# Varying a nanobody against an Archaeoglobus nucleotidyltransferase domain protein

The target, a nucleotidyltransferase domain-containing protein from Archaeoglobus sp., possibly one domain of it: MTTDVRAHTVDESEREKIVKKLTEVLRGKEEVIFAYLHGSFLTGNFRDVDVAVYLTESKDVSYELNLEVELKEILKLPVDVRILNSAPLSFRFNVIKNGLILFSRDERARSEFESKTISEYHDFAYFRKRYRREALGI

The starting binder, a 113-residue nanobody: EVQLVESGGGVVQPGGSLRLSCVASRISISFSNMAWYRQTPGNQRDWLATIYVAGDTNYADSVKGRFTVSRDNAKNTVYLQMNSLRPEDTALYYCRDDFRDYWGQGTLVTVSS

Predicted structure:
């Protein structure tokens, strides 16, 4: 049985149209302060369009699922939505490091979010590296 | 090799205007956030403006209302229109691909009477 889980490839013109439409939809949602595009859509073949959003206040998983359905209907592509406000540290850092910011309605808030995430990540990495060296001998 | 090449710098009187261009090669800017920075001797580079992939823009307060960033993806080019230039705008101006972290070599702008 063949699973129809297909990696997608789009040309540059189609990619630009997808990004413009995605940005338009997200910008129209007042609760979305800023958003990133991340994952394999940025680099070539992709299974999903991966989107990370930072909201005025954290919301539950139903927000993510509802937005995914809406975006899939509009884009005609699978979409994965993740809320950044309480996402795991390593995910937040990966999105900041490797993602593409789509828009921001509050650059001070975005700068603070990025600075805090980077600082937390560096503190975590330092502690983990020191613990491994001192406790585990590696 | 990837290159970003700035041009359009020169000498201009206070109150004048210049338009800088940044042409990219070996990469497409269509899927990137592009930015302009400037640097004076002995100082760090200052961010000026960003144009995002979908066309939104943000500006540093020091240039807001005077500078305009734009892009022409078909020409693989980013522009910085600089109006109402002041002596403190004298600097080396750099283009940057903020997503891929590529920098140009810079173009010099001198504002003096």
């Amino acid at each position: 049985m063949t699973t129809d889980v297909r990696a997608h490839t789009v040309d540059e013109s189609e990619r630009e149209k997808i990004v413009k439409k995605l940005t338009e939809v997200l910008r129209g949602k007042e609760e979305v302060i800023f958003a990133y595009l991340h994952g394999s859509f940025l680099t070539g073949n992709f299974r999903d369009v991966d989107v990370a959003v930072y909201l005025t206040e954290s919301k539950d998983v139903s927000y993510e699922l509802n937005l995914e359905v809406e975006l899939k209907e509009i884009l005609k592509l699978p979409v994965d939505v993740r809320i950044l406000n309480s996402a795991p540290l390593s995910f937040r850092f990966n999105v900041i490091k490797n993602g593409l910011i789509l828009f921001s309605r509050d650059e001070r808030a975005r700068s603070e979010f990025e600075s805090k995430t980077i600082s937390e990540y560096h503190d975590f990495a330092y502690f983990r590296k020191r613990y491994r060296r001192e406790a585990l001998g590696i | 090799e990837v290159q970003l090449v700035e041009s359009g710098g020169g000498v201009v009187q206070p109150g004048g205007s210049l338009r800088l261009s940044c042409v990219a090669s070996r990469i497409s800017i269509s899927f990137s956030n592009m930015a302009w920075y400037r640097q004076t001797p002995g100082n760090q580079r200052d961010w000026l403006a960003t144009i995002y992939v979908a066309g939104d823009t943000n500006y540093a307060d020091s240039v807001k209302g005077r500078f305009t960033v734009s892009r022409d993806n078909a020409k693989n080019t980013v522009y910085l229109q600089m109006n109402s230039l002041r002596p403190e705008d004298t600097a080396l101006y750099y283009c940057r691909d903020d997503f891929r972290d590529y920098w140009g070599q810079g173009t010099l702008v001198t504002v003096s009477s």

The site combines a helix, running from the target's Glu12 to Arg27, with a strand around Leu100 and Ile101. It offers greasy side chains such as Val19, Leu42 and Leu100, alongside charged ones such as Glu16 and Glu107. The nanobody meets it with CDR1 (positions 28 to 33 here), CDR2 (52 to 58) and CDR3 (99). Numbering runs sequentially along each chain, without an antibody scheme.

Every structure described here, like every gain or loss, is a computed estimate and not a measurement. Each variant is built on and compared with the template, the best design up to that point.

## S28I, S30G and D56G

The calculation strongly disfavors this variant, which has no reliable pose. In the template, the binder's Ser28 and Ser30 hydrogen-bond to the target's Glu12 and Glu16, and its Asp56 forms a salt bridge with Arg27. Isoleucine and glycine side chains can supply none of these links.

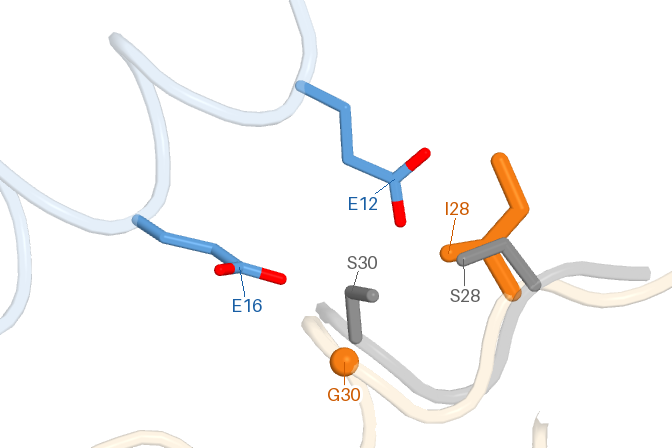
S28I and S30G on the template's pose near Glu12 and Glu16, with old side chains gray, new ones orange and target residues blue. Each close-up shows one of several predicted models, with close polar atoms joined by dashes; a bond that most other predictions lack is treated as absent in the text.

## F31M, D56Y and F99W

This variant is favored and becomes the template. The binder's Phe31 reached the target's Arg15, Val19, Leu37, Phe41, Leu42 and Leu100, whereas the flexible Met31 stays along the helix at Arg15, Glu16 and Val19. Tyr56 trades the salt bridge for packing against Thr23 and Arg27. Trp99 keeps Leu42 and Leu100 but leaves Gly99.

The binder's Asn58 also gains hydrogen bonds to Glu107 and the Ser104 backbone. The two larger rings may cover the surface better, though no single replacement can be credited.

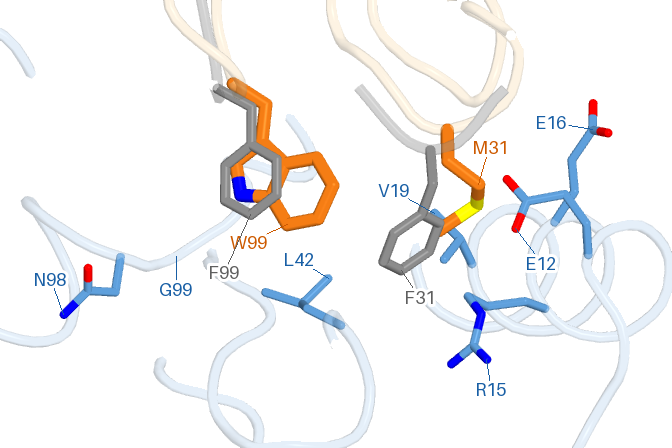
F31M and F99W with the target's Arg15, Glu16, Val19 and Leu42.

## S30N, N58M and W99Q

These replacements are heavily disfavored, and the binder cannot be placed with confidence. Its Ser30 only grazed the target, so the likelier costs lie elsewhere: methionine cannot reproduce Asn58's hydrogen bonds, and polar glutamine is a poor substitute for a ring lying against two target leucines.

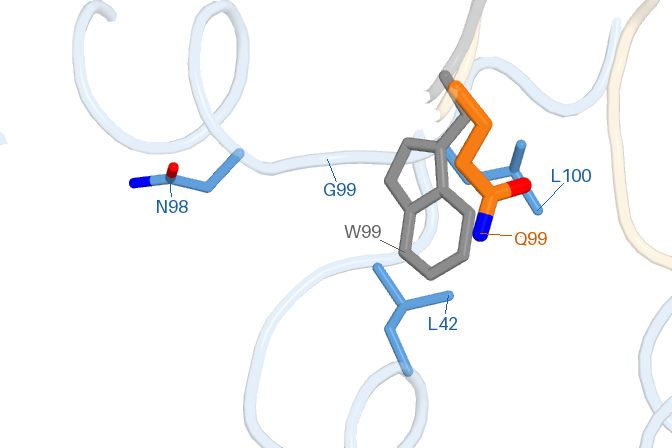
W99Q on the template's pose, beside the target's Leu42 and Leu100.

## S30K, V53W and Y56W

The calculation disfavors this trio by a wide margin and finds no dependable pose. Lysine might suit the target's acidic Glu12 and Glu16, but the two tryptophans add considerable bulk. The one at binder position 53 may not fit where valine rested against Val19 and Leu100.

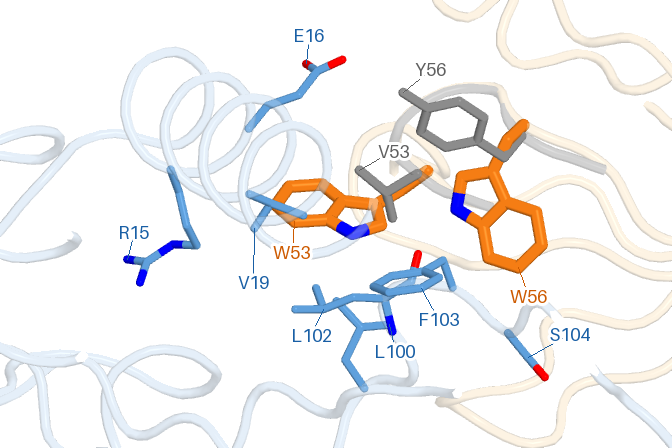
V53W and Y56W on the template's pose, with the target's Val19, Leu100 and Leu102.

## S30F, N33K and V53A

Strongly disfavored, this variant also lacks a trustworthy pose. The binder's Asn33 was hydrogen-bonded to the target's Ile101 backbone, a short link that a long lysine would struggle to keep. Alanine offers Val19 and Leu100 less surface, and phenylalanine brings a greasy ring near two glutamates.

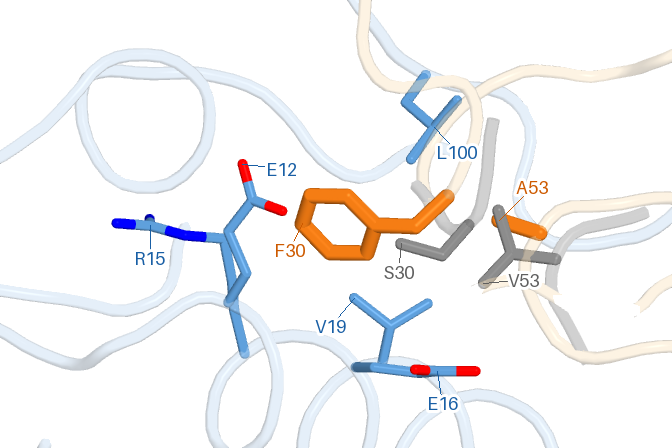
S30F and V53A with the target's Glu12, Glu16, Val19 and Leu100.

## Y52F, A54P and Y56L

The result is sharply disfavored, with no well-defined complex. The binder's Tyr52 lies along the target's Ile101, Leu102 and Phe103 and hydrogen-bonds to Glu107, using a hydroxyl that phenylalanine lacks. Proline could distort CDR2 beside Lys20 and Thr23, while leucine removes the flat face offered to Arg27.

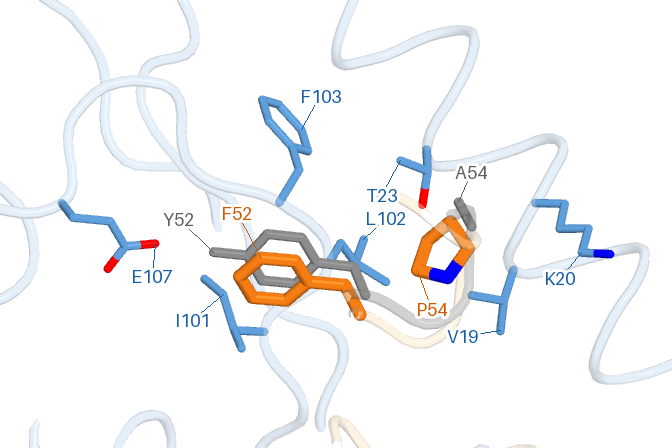
Y52F and A54P with the target's Lys20, Thr23, Ile101 and Glu107.

## V53L, Y56D and W99F

This variant is strongly disfavored, although it keeps a pose. The binder's Leu53 and Phe99 touch the same target residues as their predecessors, and Asp56 restores the Arg27 salt bridge. However, Tyr52 loses Leu102 and Phe103, and Asn58 loses its bond to the Ser104 backbone. New contacts with Glu16 and Phe41 apparently do not compensate for this loosening along the strand.

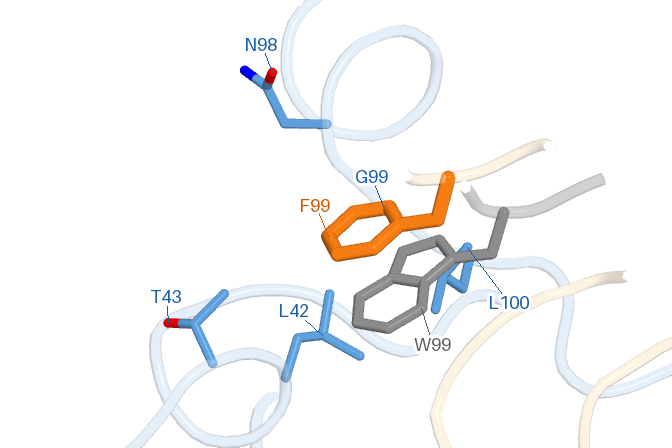
W99F among the target's Leu42, Gly99 and Leu100.

## N33M, Y52I and A54T

The calculation weighs heavily against these replacements, leaving the pose uncertain. Methionine and isoleucine remove the binder side chains that hydrogen-bonded to the target's Ile101 backbone and Glu107. Threonine adds a branch where alanine already touched Lys20 and Thr23.

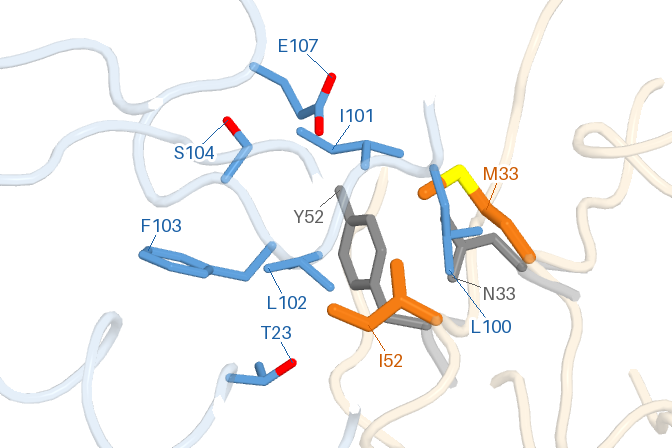
Y52I and N33M on the template's pose, by the target's Ile101, Phe103 and Glu107.

## Y52Q, V53K and Y56F

Here the variant is greatly disfavored, and no convincing pose emerges. Glutamine can hydrogen-bond, but it lacks the ring that the binder's Tyr52 laid along the target's strand. Lysine brings a charge to hydrophobic Val19 and Leu100, probably a harsher change than dropping Tyr56's hydroxyl.

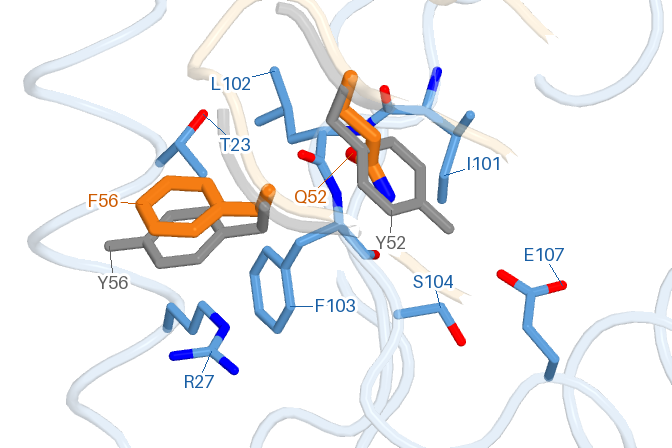
Y52Q and Y56F on the template's pose, with the target's Thr23, Arg27, Ile101 and Glu107.

## Y52F, A54T and N58S

Modest as they look, these replacements are strongly disfavored and give no reliable pose. The binder's Tyr52 and Asn58 both hydrogen-bonded to the target's Glu107. Phenylalanine cannot and serine may fall short, while threonine could crowd the helix.

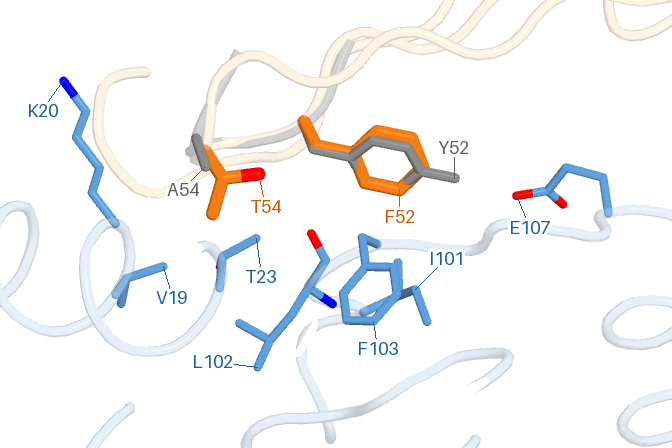
Y52F and A54T with the target's Lys20, Thr23, Phe103 and Glu107.

## Y52K, V53W and N58Q

The calculation disfavors this set severely and cannot settle the binder's position. Lysine could in principle pair with the target's Glu107, but it gives up Tyr52's aromatic packing. Tryptophan again enlarges position 53, and glutamine carries Asn58's amide one carbon farther out, perhaps past its partners.

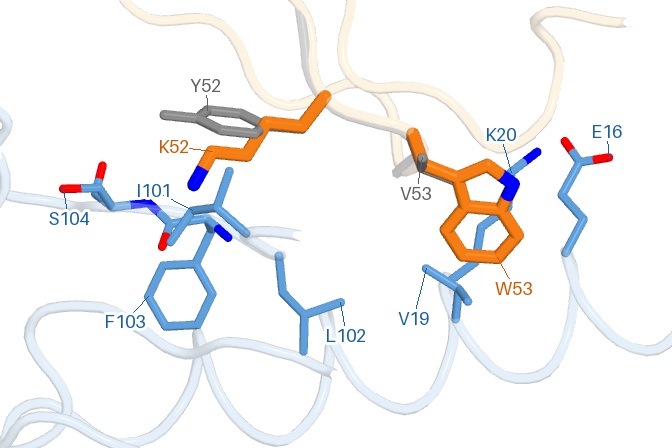
Y52K and V53W on the template's pose, near the target's Val19, Ile101 and Phe103.

## Y56G, N58L and W99F

This combination is disfavored by a large margin, with a pose retained. The binder's Gly56 makes no lasting contact, and Leu58 touches the target's Glu107 without either of asparagine's hydrogen bonds. Phe99 adds Gly99 to the two leucines and Ser30 packs against Glu12, but Tyr52 again leaves Leu102 and Phe103. The losses concentrate in CDR2, which plausibly explains the decline.

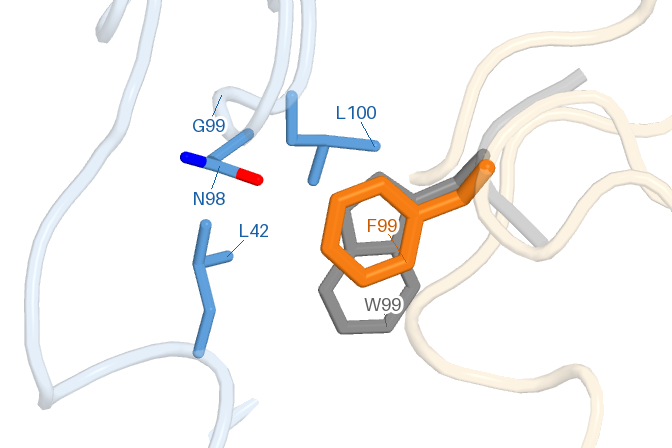
W99F beside the target's Leu42, Asn98, Gly99 and Leu100.

## S28R, S30N and W99Y

The calculation favors this variant, making it the new template. The binder's Asn30 hydrogen-bonds to the target's Glu16, which the shorter serine only brushed. Tyr99 keeps a ring against Leu42 and Leu100 and adds Gly99, while Arg28, like the serine before it, has no steady partner. S30N appeared in a disfavored variant earlier, suggesting that its companions were responsible there.

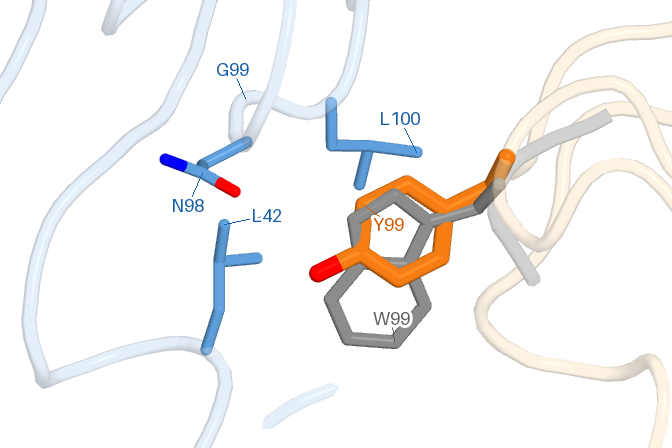
W99Y with the target's Leu42, Gly99 and Leu100.

## V53I, Y56F and Y99F

These conservative replacements are disfavored. The binder's Ile53 and Phe56 keep their predecessors' partners, but Phe99 loses the target's Leu42, and framework residue Asn73 loses a hydrogen bond to Glu16. The pose survives, and the thinner cover over the leucines may be part of the cost.

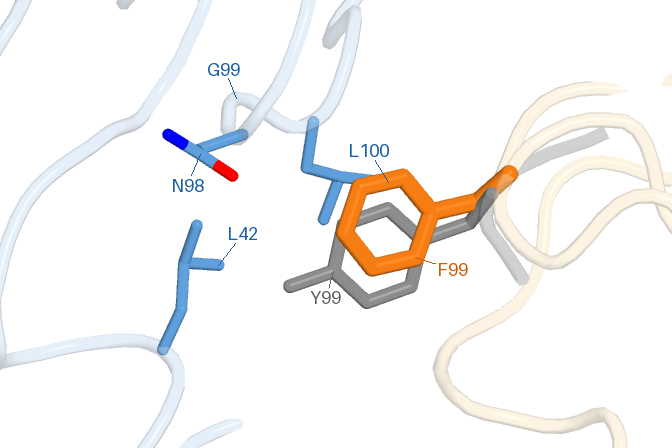
Y99F near the target's Leu42, Gly99 and Leu100.

## A54R, N58F and Y99R

This variant is heavily disfavored and yields no credible pose. One arginine replaces the binder's small Ala54 beside the target's positively charged Lys20, and another puts charge against Leu42 and Leu100. Phenylalanine cannot make Asn58's hydrogen bonds, so all three could contribute.

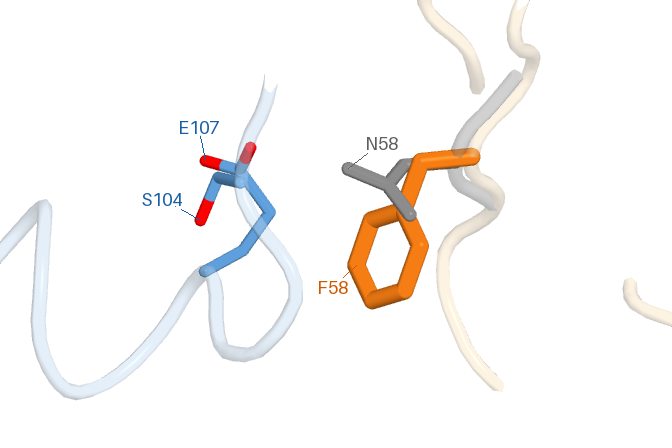
N58F on the template's pose, beside the target's Ser104 and Glu107.

## Y52V, Y56M and Y99H

Replacing three tyrosines is strongly disfavored, and the pose becomes uncertain. Valine probably cannot span the target's strand and cannot bond to Glu107. Methionine offers Arg27 no ring, and histidine presents a smaller, more polar one to the leucines.

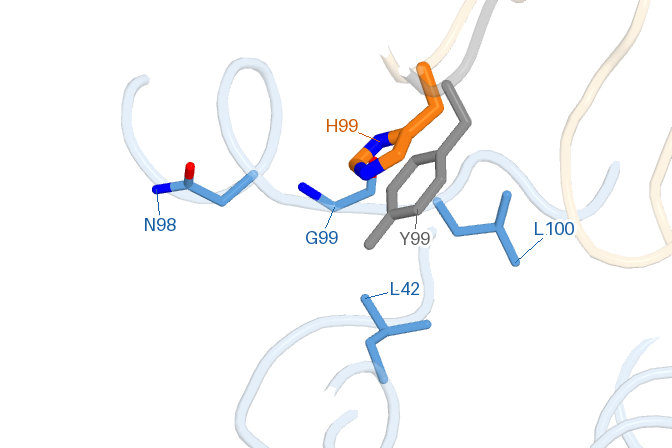
Y99H on the template's pose, with the target's Leu42 and Leu100.

## S32T, D98N and Y99W

This variant is favored by the calculation and takes over as the template. The binder's Trp99 keeps the target's Leu42 and Leu100, gives up Gly99, and now hydrogen-bonds to the backbone of the target's Asn98. Thr32 grazes Leu100, where serine had no steady contact. The binder's own position 98 has no lasting partner before or after, so any effect is likely indirect.

Meanwhile, the binder's Val53 loses Leu100 and Asn73 loses its Glu16 bond. The new backbone bond may help, but the earlier Trp99 lacked it, so the neighboring replacements could matter too.

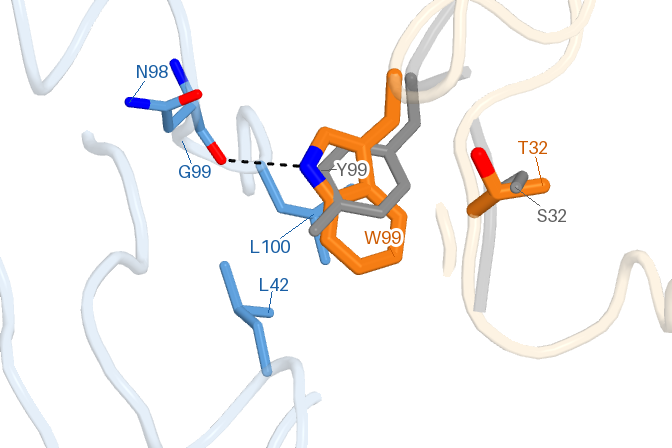
Y99W and S32T with the target's Leu42, Asn98 and Leu100.

## M31I, T32S and A54V

The calculation strongly disfavors this variant, finding no secure pose. Branched isoleucine may not follow the target's Arg15, Glu16 and Val19 as methionine does, and valine may crowd Lys20 and Thr23. Ser32 was present in earlier templates, making it the least likely cause.

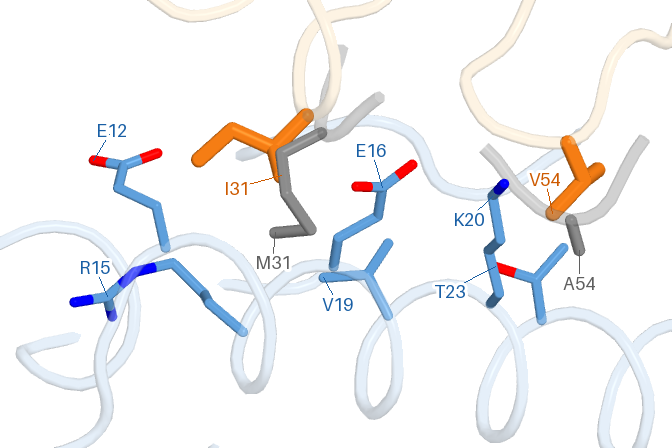
M31I and A54V with the target's Arg15, Val19, Lys20 and Thr23.

## The resulting design

The best design overall is the template produced by S32T, D98N and Y99W: EVQLVESGGGVVQPGGSLRLSCVASRIRINMTNMAWYRQTPGNQRDWLATIYVAGYTNYADSVKGRFTVSRDNAKNTVYLQMNSLRPEDTALYYCRDNWRDYWGQGTLVTVSS

Relative to the start, it carries S28R, S30N, F31M, S32T, D56Y, D98N and F99W. The calculation strongly favors it over that design and predicts its interface with confidence.

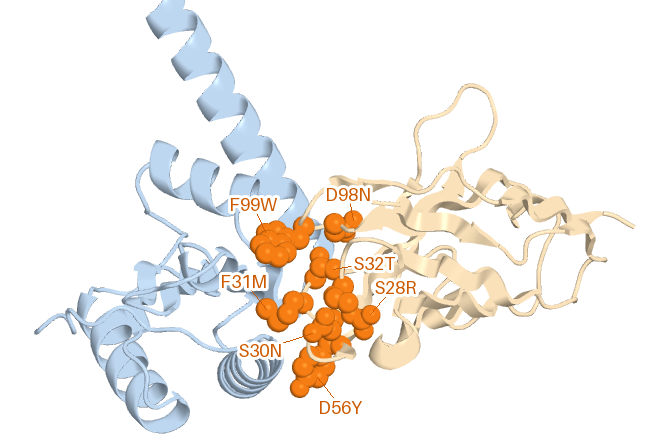
The final complex, with the target pale blue, the binder pale orange and side chains that differ from the start as orange spheres.

## What this target wants from a binder

Along the target's strand, the predictions favor polar groups of the right reach: the binder's Asn33 and Asn58 bond to the Ile101 and Ser104 backbones, and Tyr52 combines ring packing with a bond to Glu107. Along the helix, they favor Asn30 at Glu16, flexible Met31 across Arg15 to Val19, compact Val53 and Ala54, and Tyr56 against Thr23 and Arg27. Position 99 does best with a large aromatic, tryptophan or tyrosine, over Leu42 and Leu100.

They argue against bulk at 53 and 54, charged or smaller polar side chains at 99, and glycine at 56. Every variant that alters Asn33, Tyr52, Val53, Ala54 or Asn58 is disfavored. Because replacements always come in threes, these preferences remain inferences, but the predictions favor keeping those five residues and refining the contacts around them.